Side-chain changes in a minibinder against an AP2/ERF domain-containing protein

The target was an AP2/ERF domain-containing protein from Oscillatoriales.

Target sequence: MSKEILITRGQVVIVDEQDYEELSKHKWYLIDGFAARTIKKDGKRTTVYMHRVIMDAPMGVSVYHINHNKLDNRRENLRLVKGSARMHRRPSVKHSSKYRGVYWCKDKRKWIAEIKVYKKQIRLGRFDVEKDAAVAYDEAARKYYGSLARTNFTMNNIEVVEDPSM

Starting binder sequence: SLKREILRELQRQVDSGEPDFNEVMMLVTELIEEDEDFKRLFRFLMKFMQEDLSDEEFDRKLGRIVEDFIKENQ

Predicted starting complex, target first:
């Protein structure tokens, strides 16, 4: 039914049995909680993500974890989402923001900022404006991670773009 | 300690003469949430992997990067 592939610190990623044989031939590490590895393609080294490999995601299409467990890579937990089109008009569902640490809370009709510190999730507040939640996340990220913080905006308030290639 | 064990495993990669990038990344990611030096190395390695290097040059530079890191963290 499902199998586990060992990754960092005794953690495992869960995959379907049909995917296990090929995936387990390789060493996987974590990038932002996703199982990833480096391959050489067309003479260049690039990062591939396990969930994207499983779903054979084409460029411009994101892969979403339905139960929000990034280590649960069973196909029943993975959904293709056309990223460039964005599911515009997501007024009432729990979806990730384009900003790190920010999501919409349907019950409160507010944006929530949260940050993970040492395996604890810390609620930073509720906000009427999505960008205000993103700024709150950035302040917390700088407080807890210093110069290594991954933020939504630079110190000059320029939006940071990271391409996970996924 | 976990840090010492990871540094020891990283040293084994250097000593092999053919360090495996994915193994190095597995070891480094063990501590990126707890150690600022490991987090910094992770980001450096993500940029390093993008260099247009032959396999031989890549492995040589990777070994140097990891060895220097080990010396700084002993």
């Amino acid at each position: 039914m499902s199998k586990e592939i060992l990754i960092t610190r005794g953690q495992v990623v869960i995959v379907d049995e049909q995917d296990y044989e090929e995936l387990s031939k390789h060493k996987w590490y974590l990038i932002d909680g996703f199982a990833a590895r480096t391959i050489k393609k067309d003479g260049k080294r690039t990062t591939v993500y396990m969930h994207r490999v499983i779903m054979d995601a084409p460029m411009g299409v994101s892969v979403y974890h339905i139960n929000h467990n990034k280590l649960d890579n069973r196909r029943e937990n993975l959904r293709l989402v056309k990223g460039s089109a964005r599911m515009h008009r997501r007024p009432s569902v729990k979806h990730s923001s384009k900003y790190r640490g920010v999501y919409w809370c349907k019950d409160k009709r507010k944006w929530i900022a949260e940050i993970k510190v040492y395996k604890k999730q810390i609620r930073l507040g509720r906000f009427d404006v999505e960008k205000d939640a993103a700024v709150a996340y950035d302040e917390a990220a700088r407080k807890y991670y210093g110069s290594l913080a991954r933020t939504n905006f630079t110190m000059n308030n320029i939006e940071v773009v990271e391409d996970p290639s996924m | 300690s976990l840090k010492r064990e990871i540094l020891r495993e990283l040293q084994r990669q250097v000593d092999s003469g053919e360090p495996d990038f994915n193994e190095v990344m597995m070891l480094v990611t063990e501590l990126i949430e707890e150690d600022e030096d490991f987090k910094r190395l992770f980001r450096f390695l993500m940029k390093f992997m993008q260099e247009d290097l032959s396999d031989e040059e890549f492995d040589r530079k990777l070994g140097r990067i990891v060895e220097d890191f080990i010396k700084e963290n002993q």

Every structure and binding outcome here was predicted by computation, and none was measured.

1. With Glu30Asp in the binder's second helix, predicted affinity stayed about level with the reference, meaning the best design so far, here the starting binder. The shorter acid gave up contact with target Thr8, but kept a salt bridge to target Arg9 and a hydrogen bond to its backbone. Binder Leu2 and Glu5 also reached that arginine, perhaps offsetting the loss. The change was not kept.

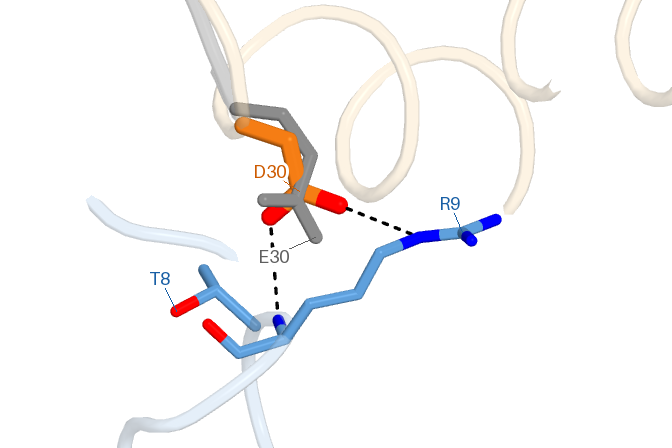
Glu30Asp beside target Thr8 and Arg9, with the old side chain gray, the new one orange and target residues blue. Each close-up shows one of several predicted models, with close polar atoms joined by dashes; some don't hold up in repeat predictions, and the text doesn't count them.

2. For Asn22Tyr with Asp55Glu, the computed binding verdict was strongly unfavorable. In the reference, Asn22 in helix 2 hydrogen-bonded to the backbone of target Thr38, and Asp55 in helix 4 paired with target Lys40 and Arg45. The variant could not be placed reliably. A bulky ring or a longer acid might have upset those polar contacts, but their effects could not be separated.

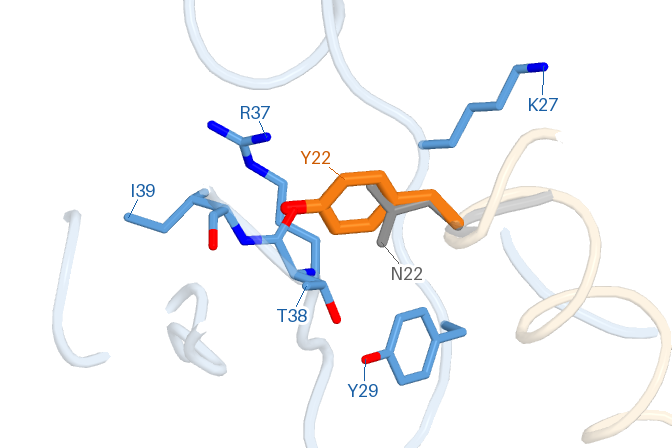
Asn22Tyr, laid onto the reference pose, near target Lys27, Tyr29 and Thr38.

3. With Phe21Ile and Asn22Arg applied, modelled binding was greatly reduced. Both original residues sat in helix 2 and rested against target Thr38, and no dependable pose emerged without them. This design, like the previous one, replaced Asn22, suggesting that a small amide suited the target's backbone there, although neither tested it alone.

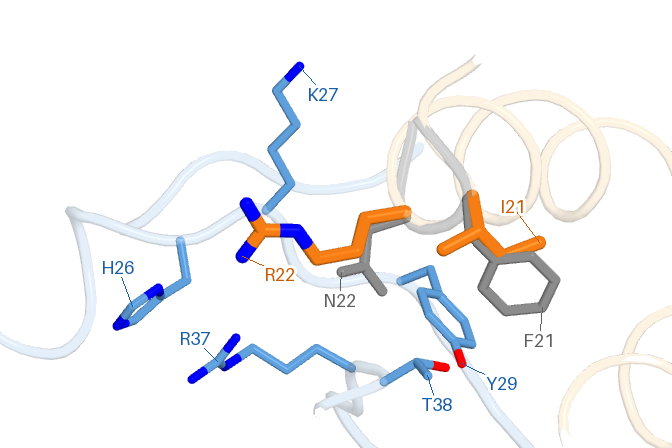
Asn22Arg and Phe21Ile, laid onto the reference pose, near target Lys27, Tyr29, Arg37 and Thr38.

4. Applied to the loop after helix 2, Ile32Asp was predicted to be beneficial for binding. Isoleucine had no steady partner, whereas aspartate formed a salt bridge with target Arg9. The pose shifted, and binder Glu33 also paired with Arg9, while binder Thr29 settled against target Thr8 and bonded to Arg9 through its own backbone. Binder Met26 lost contact with target Tyr29. Surrounding the positive arginine with acids plausibly explained the gain, and this design became the reference.

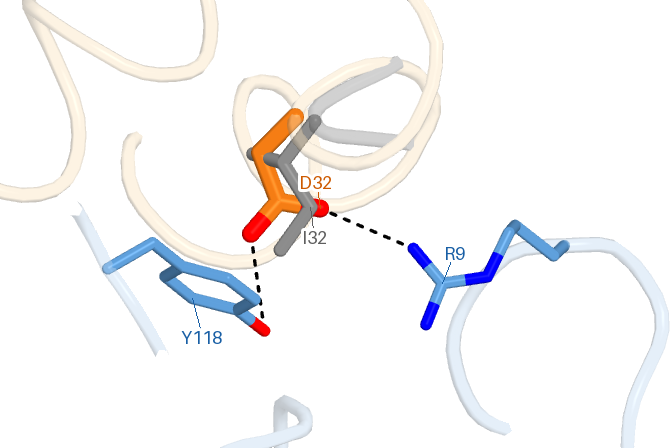
Ile32Asp near target Arg9 and Tyr118, with the old binder laid onto the new pose.

5. The predicted interaction between the target and the Phe58Ile variant suffered badly. Phe58, in helix 4, had lain against target Arg45, and with isoleucine no trustworthy arrangement was found. An aromatic ring offers an arginine a broad, flat face, which a branched aliphatic side chain probably could not replace.

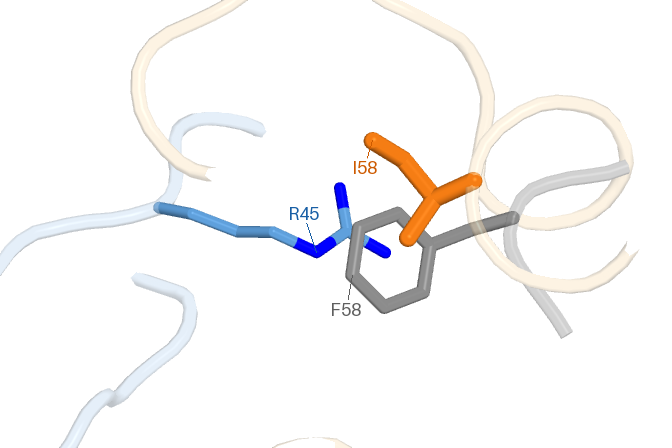
Phe58Ile beside target Arg45.

6. With Phe42Val in helix 3, affinity for the target was expected to decrease. Phenylalanine had only grazed target Leu30 and Ile31, and valine still brushed Ile31. However, the pose shifted, and target Lys27 lost its salt bridge with binder Asp20 and its packing with binder Glu23. The large ring may therefore have helped position the binder despite making little direct contact.

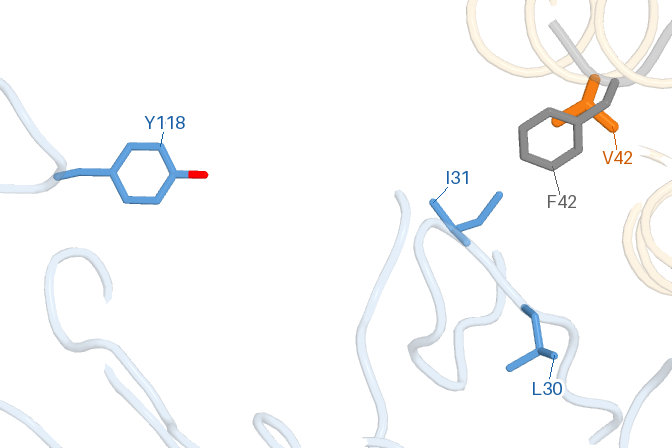
Phe42Val with target Leu30, Ile31 and Tyr118.

7. For Phe58Gln, the predicted verdict on binding was very unfavorable. Glutamine still lay against target Arg45, as the ring had, and even added a hydrogen bond to it. But the binder moved, and the backbone of its Leu53 lost a hydrogen bond to the same arginine. The new polar contact apparently could not make up for the arrangement that phenylalanine supported.

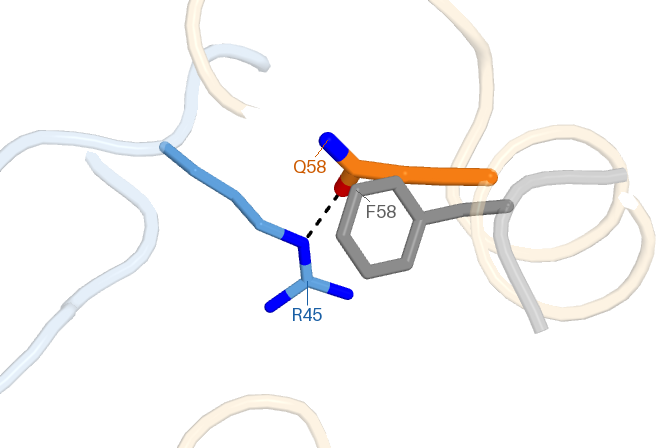
Phe58Gln next to target Arg45.

8. With Asp32Glu applied, computed binding was roughly maintained. The longer acid preserved the loop's salt bridge with target Arg9, although the pose shifted and binder Met49 lost contact with target Thr47. Charge seemed to matter more than reach at this position. The reference kept its aspartate.

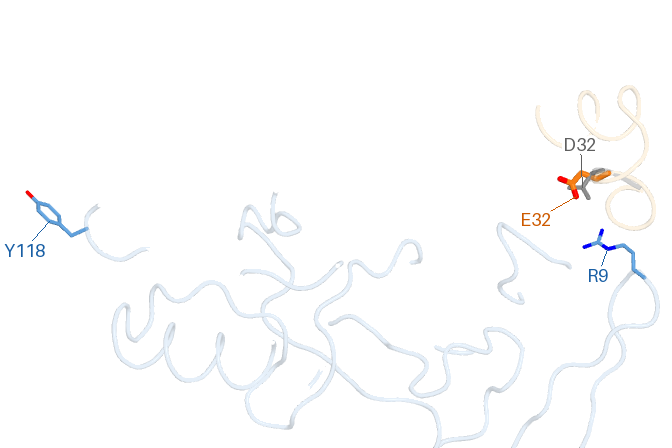
Asp32Glu with target Arg9 and Tyr118.

9. Applied together, Thr29Gln and Met49Leu were predicted to benefit binding. In helix 2, glutamine retained threonine's contacts with target Thr8 and Arg9, added hydrogen bonds to Thr8 and the backbone of target Leu30, and packed against Arg9 and Leu30. In helix 3, leucine kept methionine's contact with target Thr38 but exchanged target Thr46 and Thr47 for Arg45. As the pose shifted, binder Met26 met target Trp28 and binder Phe42 met target Tyr29, while binder Asp20 lost its salt bridge to target Lys27. Glutamine's longer reach offered a plausible explanation, though neither change was isolated. Both joined Asp32 in the new reference.

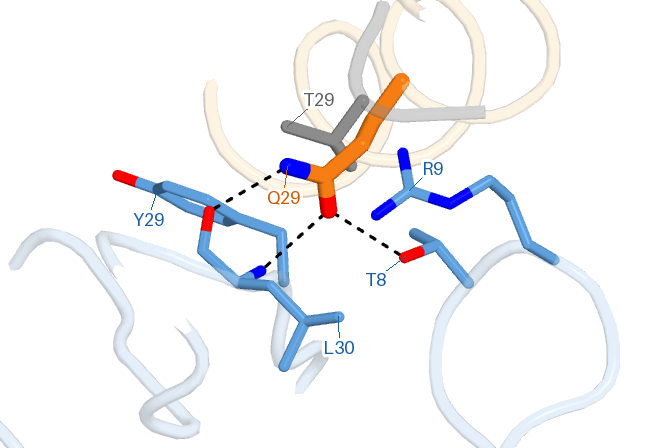
Thr29Gln among target Thr8, Arg9, Tyr29 and Leu30.

10. The modelled interaction between the target and the variant carrying Asp20Asn and Phe58Tyr suffered greatly. The loop residue Asp20 had only skimmed target Lys27, and asparagine found no steady partner. Tyrosine still rested on target Arg45, but binder Leu53 lost its backbone bond to that residue, as it had with Gln58. Binder Met26 and Glu30 also lost packing against target Trp28 and Thr8, respectively. The added hydroxyl may have fitted poorly, though Asp20Asn could have contributed.

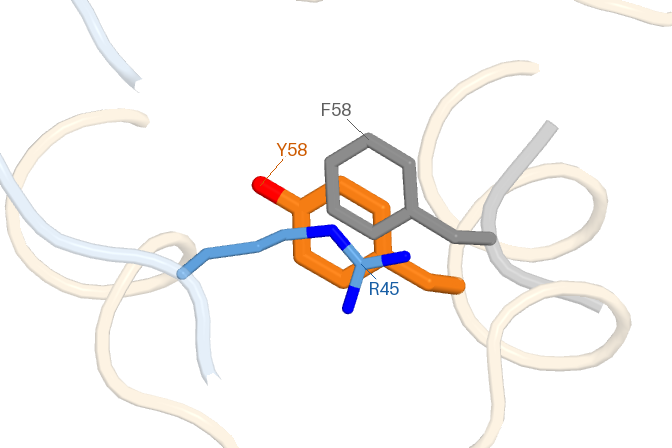
Phe58Tyr beside target Arg45.

11. With Arg4Lys in helix 1, predicted affinity stayed about where it was. Neither side chain made steady contact with the target, and both carried a positive charge, so the interface presumably had little to respond to. The change was not carried forward.

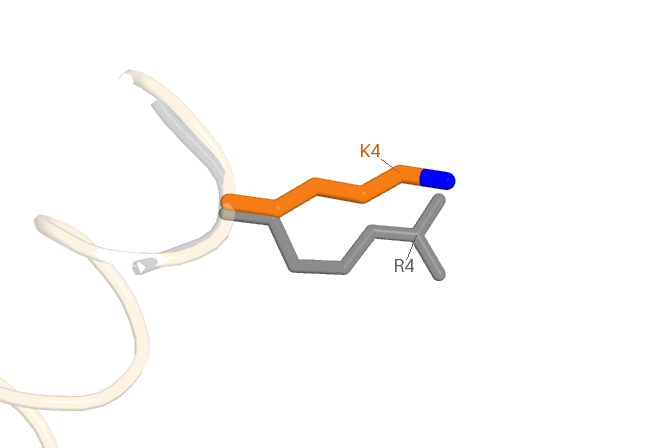
Arg4Lys, with no target residue close enough to be drawn.

12. For Gln29Pro, the computed verdict was heavily unfavorable. Glutamine had linked target Thr8, Arg9 and Leu30, and the proline variant had no credible pose. Proline lacks both the side-chain amide and the backbone hydrogen that a helix normally uses, so it may have removed contacts and distorted helix 2 at once.

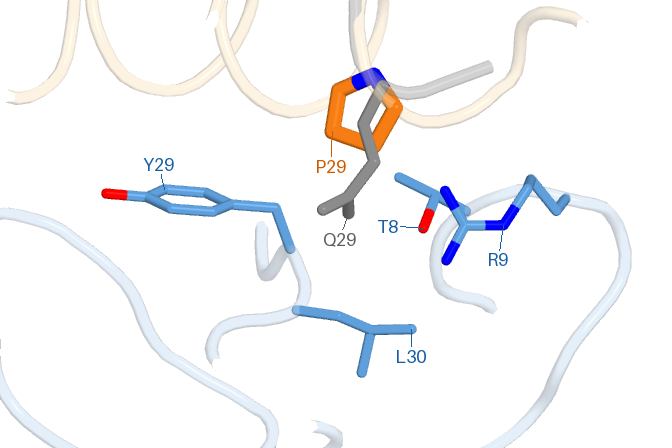
Gln29Pro, laid onto the reference pose, with target Thr8, Arg9, Tyr29 and Leu30.

13. With Phe21Leu and Leu49Phe applied, predicted binding was reduced. Leucine at 21 still touched target Thr38, and phenylalanine at 49 added target Thr46 to the existing contacts with Thr38 and Arg45. Elsewhere, binder Asn22 stopped packing against Thr38, and binder Asp55 against target Lys40. Moving bulk from one helix to another may have loosened the neighboring fit, but neither change could be blamed alone.

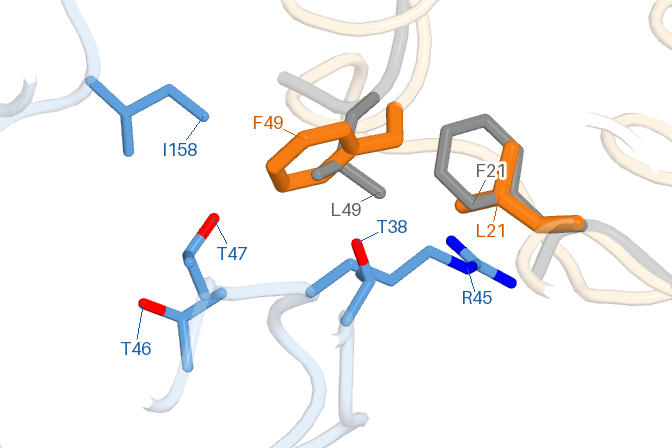
Leu49Phe and Phe21Leu near target Thr38, Arg45 and Thr46, with the old binder laid onto the new pose.

14. Applied to this binder, Gln29Arg and Glu33Gln were predicted to be highly detrimental. Gln29 had bonded to target Thr8, Arg9 and Leu30, and the loop residue Glu33 had formed a salt bridge with Arg9. The binder adopted a different pose, in which neither replacement touched the target steadily. Adding a positive charge while removing a negative one probably made this patch a poor partner for the target's arginine.

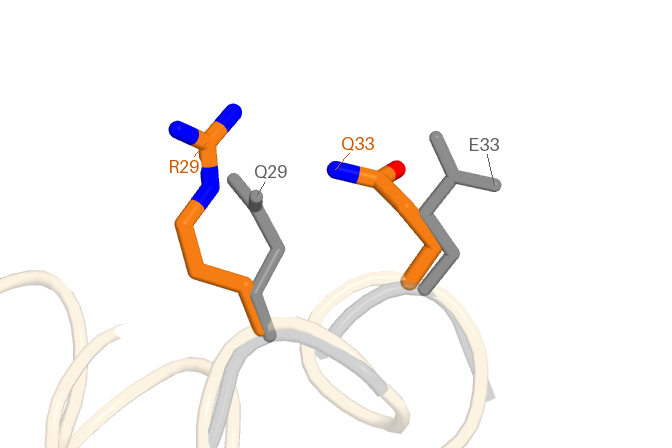
Gln29Arg and Glu33Gln, with the old binder laid onto the new pose and no target residue near enough to draw.

15. The computed interaction between the target and the variant with Gln29Thr and Asp32Ser suffered. Threonine kept only the packing against target Thr8, losing glutamine's hydrogen bonds, and serine lost aspartate's salt bridge to target Arg9. Binder Met26, Glu33 and Phe42 also lost packing contacts, although binder Asp20 paired with target Lys27 again. The result was consistent with a need for reach at 29 and charge at 32, without showing which mattered more.

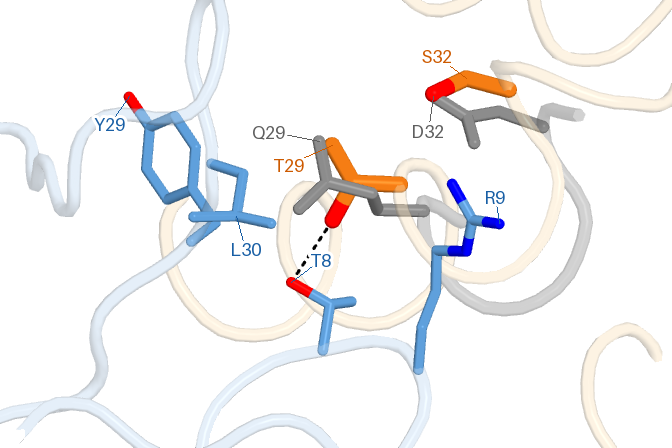
Gln29Thr and Asp32Ser with target Thr8, Arg9, Tyr29 and Leu30.

16. With Phe21Ile and Asp55Tyr, affinity was expected to fall sharply. Phe21 had leaned on target Thr38, and Asp55 had formed salt bridges with target Lys40 and Arg45. No reliable complex emerged. Losing an acid beside two basic residues was a plausible cause, but Phe21Ile had also appeared in design 3 and could have shared responsibility.

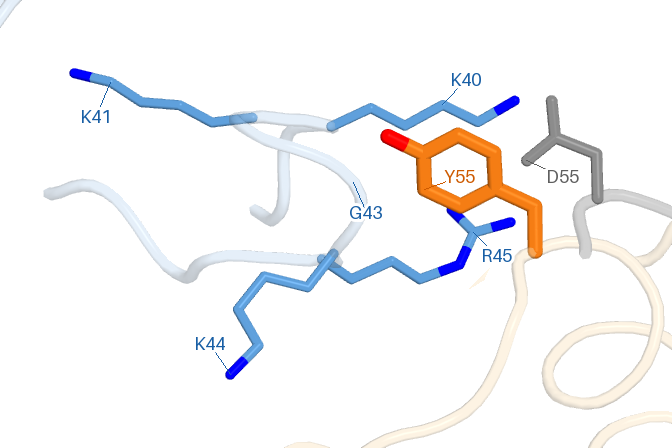
Asp55Tyr near target Lys40, Lys41, Lys44 and Arg45.

17. For Met25Ser, the modelled binding verdict was strongly unfavorable. Methionine had extended from helix 2 onto the ring of target Tyr29, and with serine the binder's placement became uncertain. Because this change came alone, it pointed directly to position 25, where a small polar side chain probably could not cover the aromatic surface.

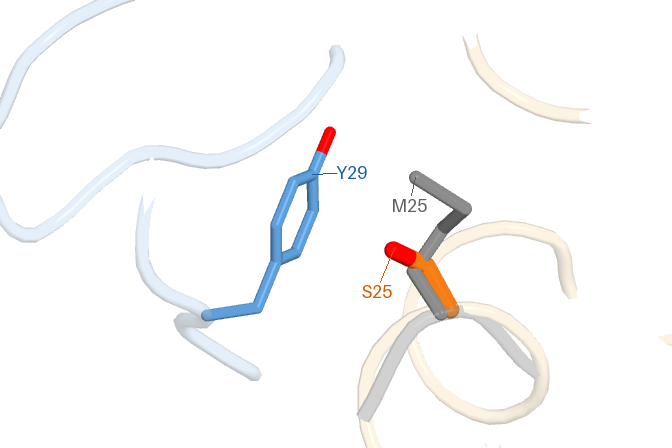
Met25Ser, laid onto the reference pose, beside target Tyr29.

18. With Met25Ile and Gln29Leu applied, predicted binding was much reduced, and no pose could be trusted. Isoleucine remained hydrophobic but lacked the flexible reach that methionine had toward target Tyr29. Leucine resembled glutamine in size but could not make its side-chain hydrogen bonds to target Thr8 and Leu30. Either difference might have accounted for the result.

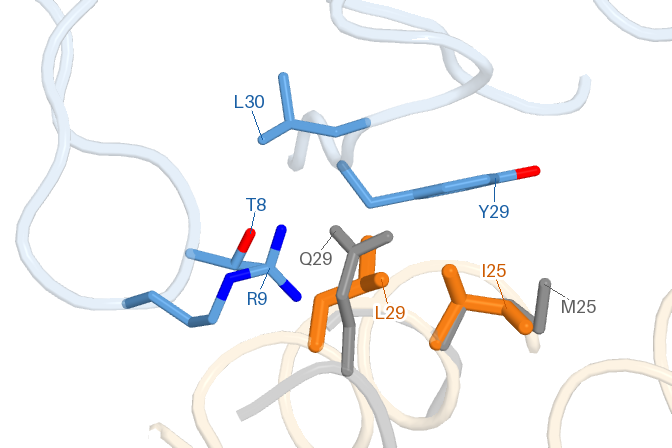
Gln29Leu and Met25Ile, laid onto the reference pose, with target Thr8, Arg9, Tyr29 and Leu30.

The best overall was design 9, which carried Thr29Gln, Ile32Asp and Met49Leu. It was predicted to bind far better than the starting binder, and its interface was modelled with confidence.

Final binder sequence: SLKREILRELQRQVDSGEPDFNEVMMLVQELDEEDEDFKRLFRFLMKFLQEDLSDEEFDRKLGRIVEDFIKENQ

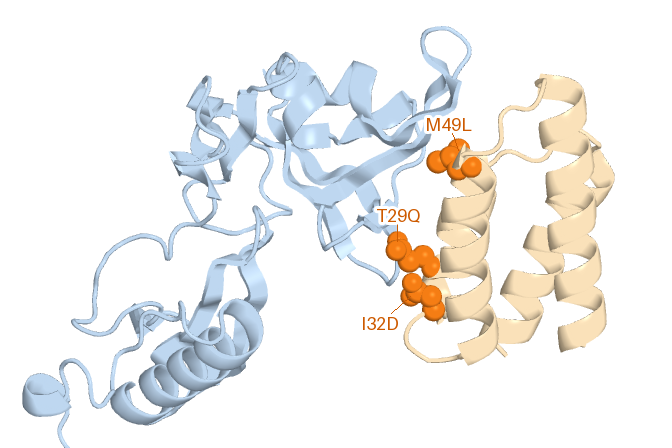
The whole final complex, with the target pale blue, the binder pale orange and side chains that differ from the start as orange spheres.

The predictions favored a binder that met the target's basic residues with acids. Around target Arg9, that meant binder positions 30, 32 and 33, with aspartate and glutamate about equally suitable where tested, at 30 and 32. Binder Asp55 paired with target Lys40 and Arg45, and the untested Glu23 with target Lys27. Amides suited the target's strand backbone, with binder Gln29 reaching Leu30 and binder Asn22 reaching Thr38, although the evidence at 22 and 55 came only from paired changes.

For packing, the predictions favored binder Met25 on target Tyr29, binder Phe58 on target Arg45, and phenylalanine over valine at 42. With less certainty, they favored binder Phe21 and Leu49 around target Thr38. They argued against serine at 25, proline at 29, and isoleucine or glutamine at 58. They also disfavored combinations that put tyrosine at 58, enlarged 22 or 55, replaced the amide at 29, or stripped acids from around target Arg9.